# Reading the interface of a minibinder for a cyanovirin-N homolog

The target is the cyanovirin-N homolog from Tuber borchii: MSYADSSRNAVLTNGGRTLRAECRNADGNWVTSELDLDTCIGNPNGFLGWGMQNFSHSSEDIKLEEGGRKLTCRPKTVDGGFRERQGIDLNRIQNVNGRLVFQ

The starting design is a 93-residue minibinder: DKDERFERVKDILEEEGIDEDEVEYGIVQKVLMVKKNKVILAIELEKDGSLKVHVLRPPEDEAELRKLLSKLGFSEKEIEEAIEEARKAAKKQ

The two are predicted to dock like this:
Amino acid sequence: MSYADSSRNAVLTNGGRTLRAECRNADGNWVTSELDLDTCIGNPNGFLGWGMQNFSHSSEDIKLEEGGRKLTCRPKTVDGGFRERQGIDLNRIQNVNGRLVFQ
Amino acid sequence: DKDERFERVKDILEEEGIDEDEVEYGIVQKVLMVKKNKVILAIELEKDGSLKVHVLRPPEDEAELRKLLSKLGFSEKEIEEAIEEARKAAKKQ
Repeated sequence: MSYADSSRNAVLTNGGRTLRAECRNADGNWVTSELDLDTCIGNPNGFLGWGMQNFSHSSEDIKLEEGGRKLTCRPKTVDGGFRERQGIDLNRIQNVNGRLVFQ
Repeated sequence: DKDERFERVKDILEEEGIDEDEVEYGIVQKVLMVKKNKVILAIELEKDGSLKVHVLRPPEDEAELRKLLSKLGFSEKEIEEAIEEARKAAKKQ
């Protein structure tokens, strides 16, 4: 289950670190919500991981793909190179009554 | 099935209550991001169905890493390669 099941018009802002979408709330209304992905995604040596921080500080070409269901980028490794484009399914982000939350 | 071993590792991690997240890149590239205590691993599914262990944060105690990887069904050779990688990562600190 993903926020995308009940949200629309998902985009990335702030250079790719912020997810913004219109999320349907419990009343059936569409509410614009933002989530700073640097609070919940990190880049441990060129891999993307949940429950970590600041992935955008060491990643390039950050994109939202598959209708908002996947985040992709070129993450830096500790050696200063870039790993092949990596992706992470945004299934840990939920729409809770019109708000994007990391769960 | 090429994914059978990968899925079995995932099932064992869940049974043991070990924190894991599956991530996916491309049609055949899947990675389990595994966190246990201070250890962080990426277990990558290779195109030929084999698994590659990346030690992203080394263990405090190598015996714990050996025990974990053995429980997950890695061979002695695969475990020794992961331990060597962990030792190299520890030296860079």

The target site combines strands and loops. The strands contribute K70 and Q86 through I88. The loops supply nonpolar side chains, including P44, F47, W50, M52 and V78, and charged ones, including D79, E84, R85 and R92.

Every structure and effect described here comes from computation, not measurement. Each step edits the best design so far, called the parent sequence, and is judged against it.

## Step 1: Q29V and H54Y

Might a variant with Q29V in strand 2 and H54Y in strand 4 be expected to bind more poorly?

Result: No, predicted binding is similar. Neither design is placed reliably on the target, so contacts cannot tell us why. Neither edit is kept.

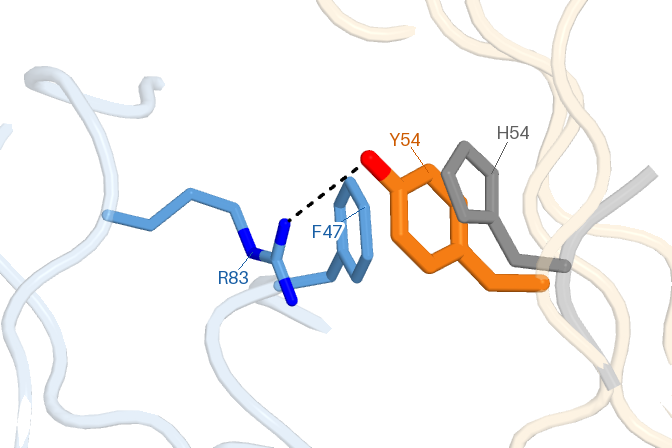
H54Y near target F47 and R83, with the old side chain gray, the new one orange and target residues blue. Throughout, dashed lines are the polar contacts of just the one model drawn; the text follows the consensus of the predictions, so the two can differ.

## Step 2: I40Y and L56W

Gain, loss or no change from I40Y in strand 3 and L56W in strand 4?

Result: A predicted loss, and the parent sequence stays. Both edits replace aliphatic side chains with larger aromatic ones. Crowding is conceivable, but there is no dependable pose in which to check.

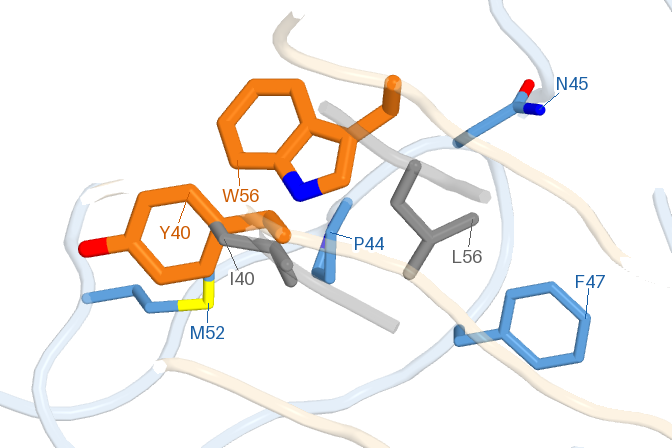
L56W and I40Y with target P44, N45, F47 and M52.

## Step 3: A42M and H54Y

Can you tell me whether A42M in strand 3, paired with H54Y, compromises binding?

Result: Yes, predicted binding suffers, and both edits are dropped. H54Y also appears in the neutral step 1, which casts suspicion on the longer methionine, though no trustworthy pose confirms it.

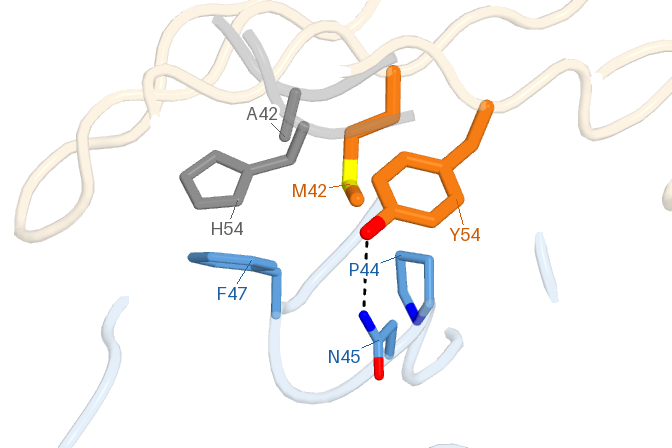
A42M and H54Y with target P44, N45 and F47.

## Step 4: D19E and Y25A

True or false: with D19E and Y25A in strand 1, the binder is expected to bind less well than the parent sequence?

Result: False; it should bind better, and both edits carry forward. A credible pose now emerges. Binder E19 makes no consistent contact, while A25 just grazes target E84, R85 and Q86. Its neighbors, binder E24 and G26, form backbone hydrogen bonds with target G87 and R85. Removing the bulky tyrosine may let the backbones meet, although the two edits are not tested separately.

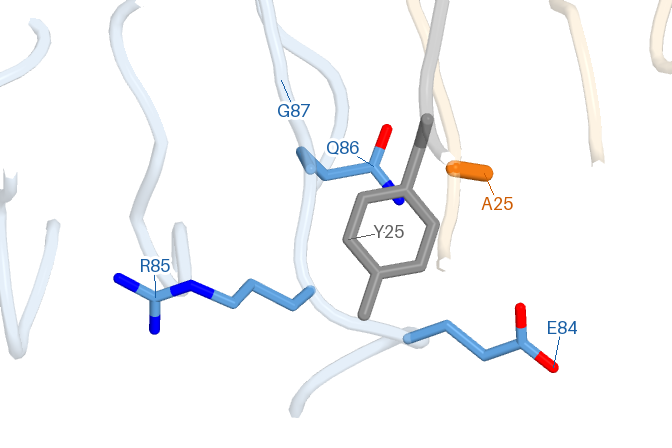
Y25A with target E84, R85, Q86 and G87.

## Step 5: M33R and K35N

Should we expect poorer binding from M33R and K35N in strand 2?

Result: No, binding should be about the same, and the parent sequence stands. Binder M33 rests on target F47, whereas R33 lies against target L48 and I88 and hydrogen-bonds to the backbone of L48 and G87. Binder K35 bonds to the backbone of target W50 and touches M52, while the shorter N35 only brushes W50. The pose shifts, and binder D21 loses its salt bridge to target R92. Gains and losses plausibly cancel.

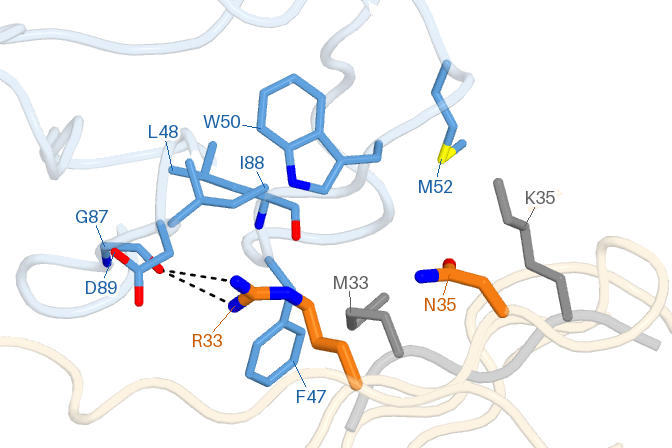
M33R and K35N with target residues including F47, L48, W50, M52, G87 and I88.

## Step 6: E24D and G26W

Do E24D in strand 1 and G26W in the following loop bring gain, loss or no change?

Result: A computed loss, so neither is kept. In the parent sequence, both positions pair with the target's backbone, and E24 forms a salt bridge with target K70. The variant has no reliable placement. Aspartate may be too short for that bridge, or tryptophan too large for the loop.

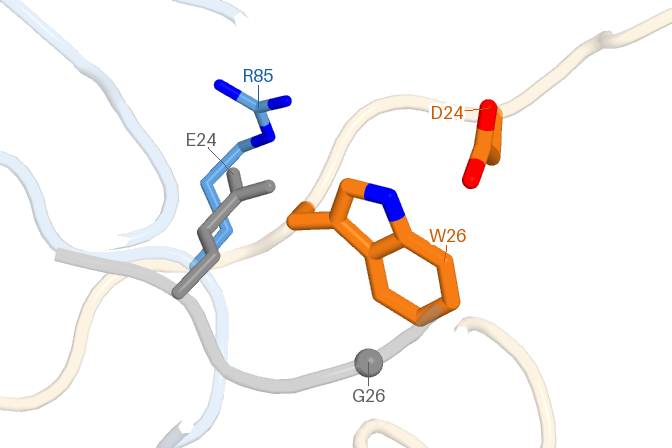
E24D and G26W near target R85, with the old binder overlaid on the new pose.

## Step 7: D11K and V23N

Would you say that D11K in helix 1 and V23N in strand 1 compromise binding?

Result: They don't; predicted binding is far stronger, and both join the parent sequence. Position 11 has no lasting target contact before or after. Binder N23 keeps valine's contact with target I88 and adds a hydrogen bond to the backbone of target L48, something valine's side chain cannot do. That makes N23 the likelier contributor, though binder E19 also gains a salt bridge to target R92, and binder E44 now meets target F47.

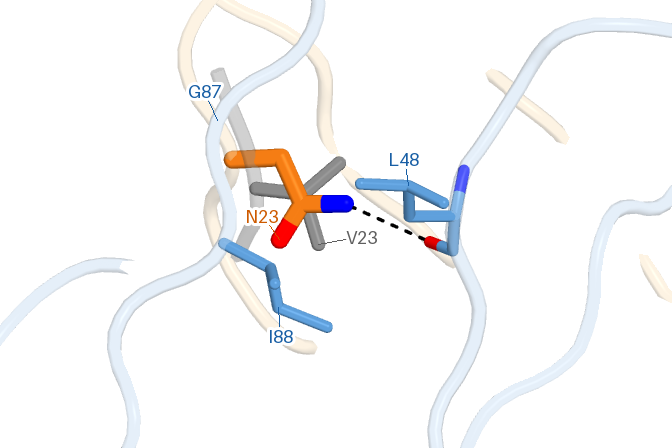
V23N with target L48, G87 and I88.

## Step 8: N23V and E24P

True or false: N23V and E24P, both in strand 1, leave predicted binding below that of the parent sequence?

Result: True, far below, and both are discarded. No convincing pose remains. Valine gives up the side-chain bond to target L48. Proline has neither a charge for target K70 nor a backbone NH to offer target G87. Since V23 allows a defined pose in step 4, proline probably adds damage of its own.

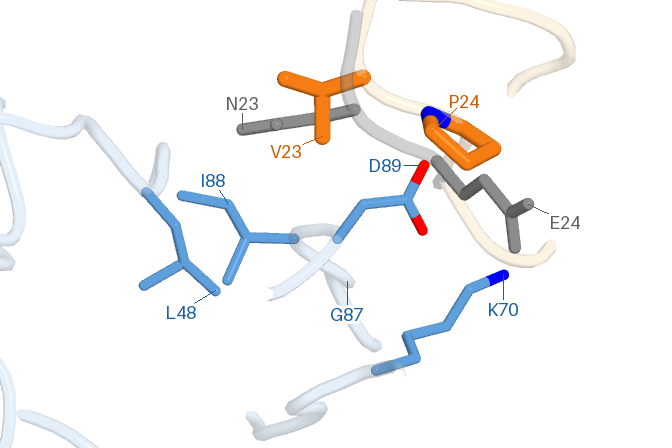
E24P and N23V with target L48, K70, G87, I88 and D89.

## Step 9: N37G and K92L

Might N37G in a loop and K92L in helix 3 be expected to weaken binding?

Result: Probably, though this prediction is uncertain, and the parent sequence stays. Position 37 makes no persistent contact in either form. Binder K92 forms a salt bridge with target D79, while the uncharged L92 finds no stable partner, which may explain a decline.

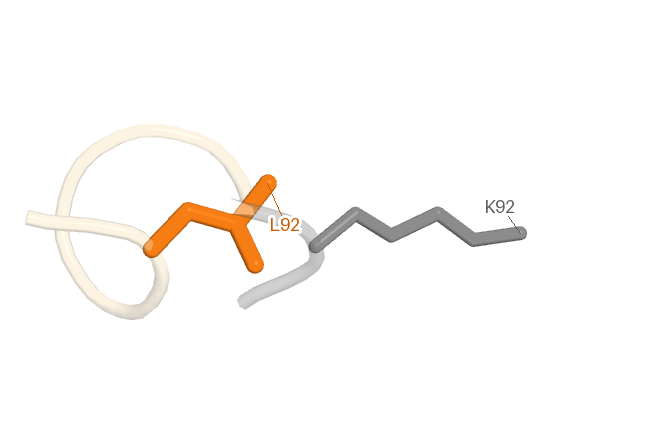
K92L with the old binder overlaid on the new pose and no target residue near enough to draw.

## Step 10: M33Y and E44L

Is it gain, loss or no change for M33Y in strand 2 with E44L in strand 3?

Result: A large predicted loss, and neither edit survives. Binder M33 and E44 both lie against target F47, and the variant cannot be placed with confidence. Their flexible side chains may fit around that ring better than a rigid tyrosine or a branched leucine does. Either edit could be responsible.

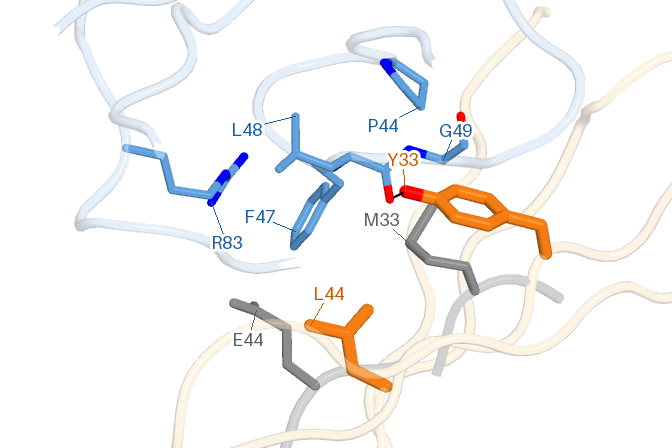
M33Y and E44L with target P44, F47, L48, G49 and R83.

## Step 11: G26Q and A89Y

Tell me, do G26Q in the loop after strand 1 and A89Y in helix 3 compromise binding?

Result: No, they strengthen modelled binding, and both are kept. Binder Q26 retains glycine's backbone pairing with target R85, now also rests against that residue, and bonds through its backbone to target E84. Binder A89 scarcely reaches target N45 and V78, whereas Y89 settles against V78, a suitable nonpolar partner for a ring. Both edits add contact, so either or both may help.

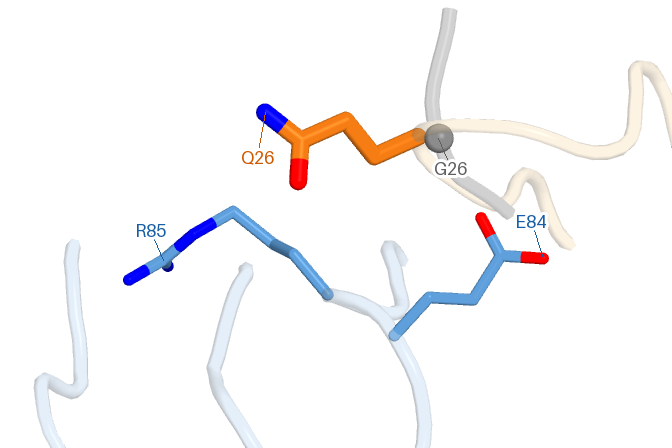
G26Q with target E84 and R85.

## Step 12: Y89A and K92L

True or false: with Y89A and K92L in helix 3, expected binding no longer matches the parent sequence?

Result: True; predicted binding is far weaker, and the edits are rejected. The binder adopts a different pose. Position 89 moves from target V78 to N45, and position 92 trades a faint touch on target D79 for contact with V78. The tyrosine may help hold this helix in place.

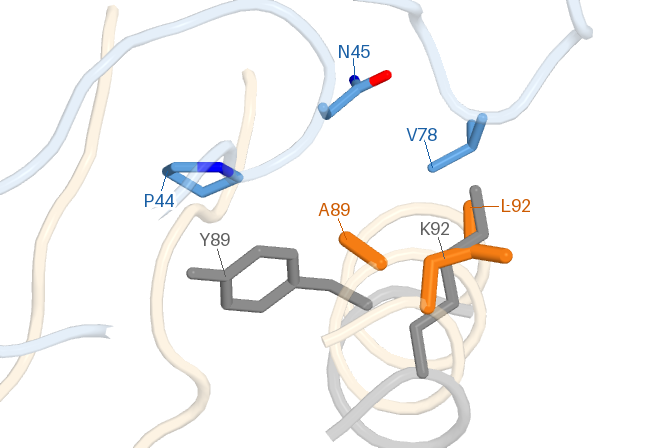
Y89A and K92L near target P44, N45 and V78, with the old binder overlaid on the new pose.

## Step 13: I27L and V28K

Would you expect the loop edits I27L and V28K to give poorer binding?

Result: Yes, poorer binding is expected, so the parent sequence remains. Both positions keep their backbone hydrogen bonds to target E84, and binder K28 replaces valine's packing there with a salt bridge. The contacts do not explain the decline, a reminder that an added charge pair guarantees nothing.

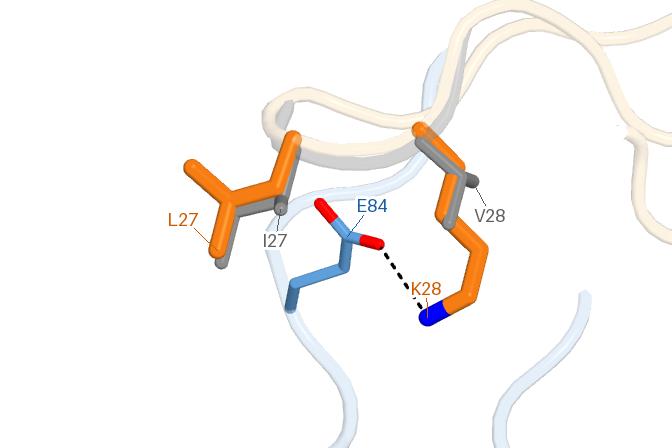
I27L and V28K with target E84.

## Step 14: E20I and K92L

Gain, loss or no change from E20I in strand 1 and K92L in helix 3?

Result: A slight predicted gain, and both carry forward. Position 20 has no regular target contact either way. Binder K92 by now only skims target D79, while L92 sits against it, and binder Y89 extends its contacts to target N45 and D79. Unlike in steps 9 and 12, leucine here accompanies Y89, so its value may depend on that neighbor. A contribution from E20I remains possible.

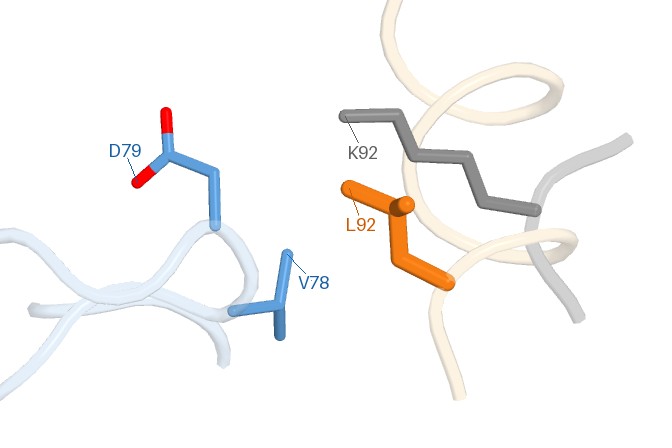
K92L with target V78 and D79.

## Step 15: L56V and K91E

Can you tell me whether L56V in strand 4 and K91E in helix 3 compromise binding?

Result: No, predicted binding is intact, but without a gain neither is kept. Binder V56 touches target P44 and F47 as leucine does, suggesting that a smaller aliphatic group suffices. Position 91 has no steady partner on the target with either charge.

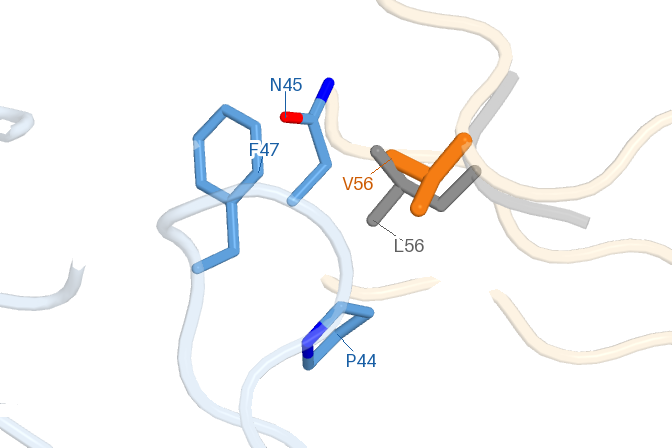
L56V with target P44, N45 and F47.

## What this target wants

The best design comes from step 14 and carries D11K, D19E, E20I, V23N, Y25A, G26Q, A89Y and K92L. Its interface is confidently modelled, and it is predicted to bind far better than the start.

Its sequence is: DKDERFERVKKILEEEGIEIDENEAQIVQKVLMVKKNKVILAIELEKDGSLKVHVLRPPEDEAELRKLLSKLGFSEKEIEEAIEEARKYAKLQ

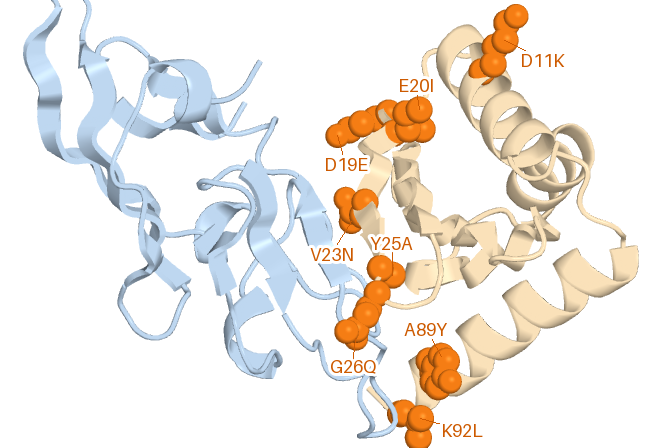
The final complex, with the target pale blue, the binder pale orange and side chains that differ from the start as orange spheres.

The predictions favor a binder whose residues 24 to 28 offer backbone hydrogen bonds to target E84, R85 and G87. The preferred side chains are asparagine at 23 for the backbone of target L48, glutamate at 24 for target K70, a small residue at 25 and glutamine at 26. Acidic residues at binder 19 and 21 pair with target R92.

They also favor a largely nonpolar surface around target F47, formed by binder V31, M33, A42, E44, H54 and leucine or valine at 56, with binder K35 and I40 meeting target M52. In helix 3, they prefer tyrosine at 89 against target V78, and leucine at 92 only alongside it.

Because the edits come in pairs, the warnings are inferences. The predictions argue against proline at binder 24, D24 combined with W26, L27 combined with K28, and Y33 combined with L44. They also discourage added bulk at 40, 42 or 56, and the loss of N23 or Y89.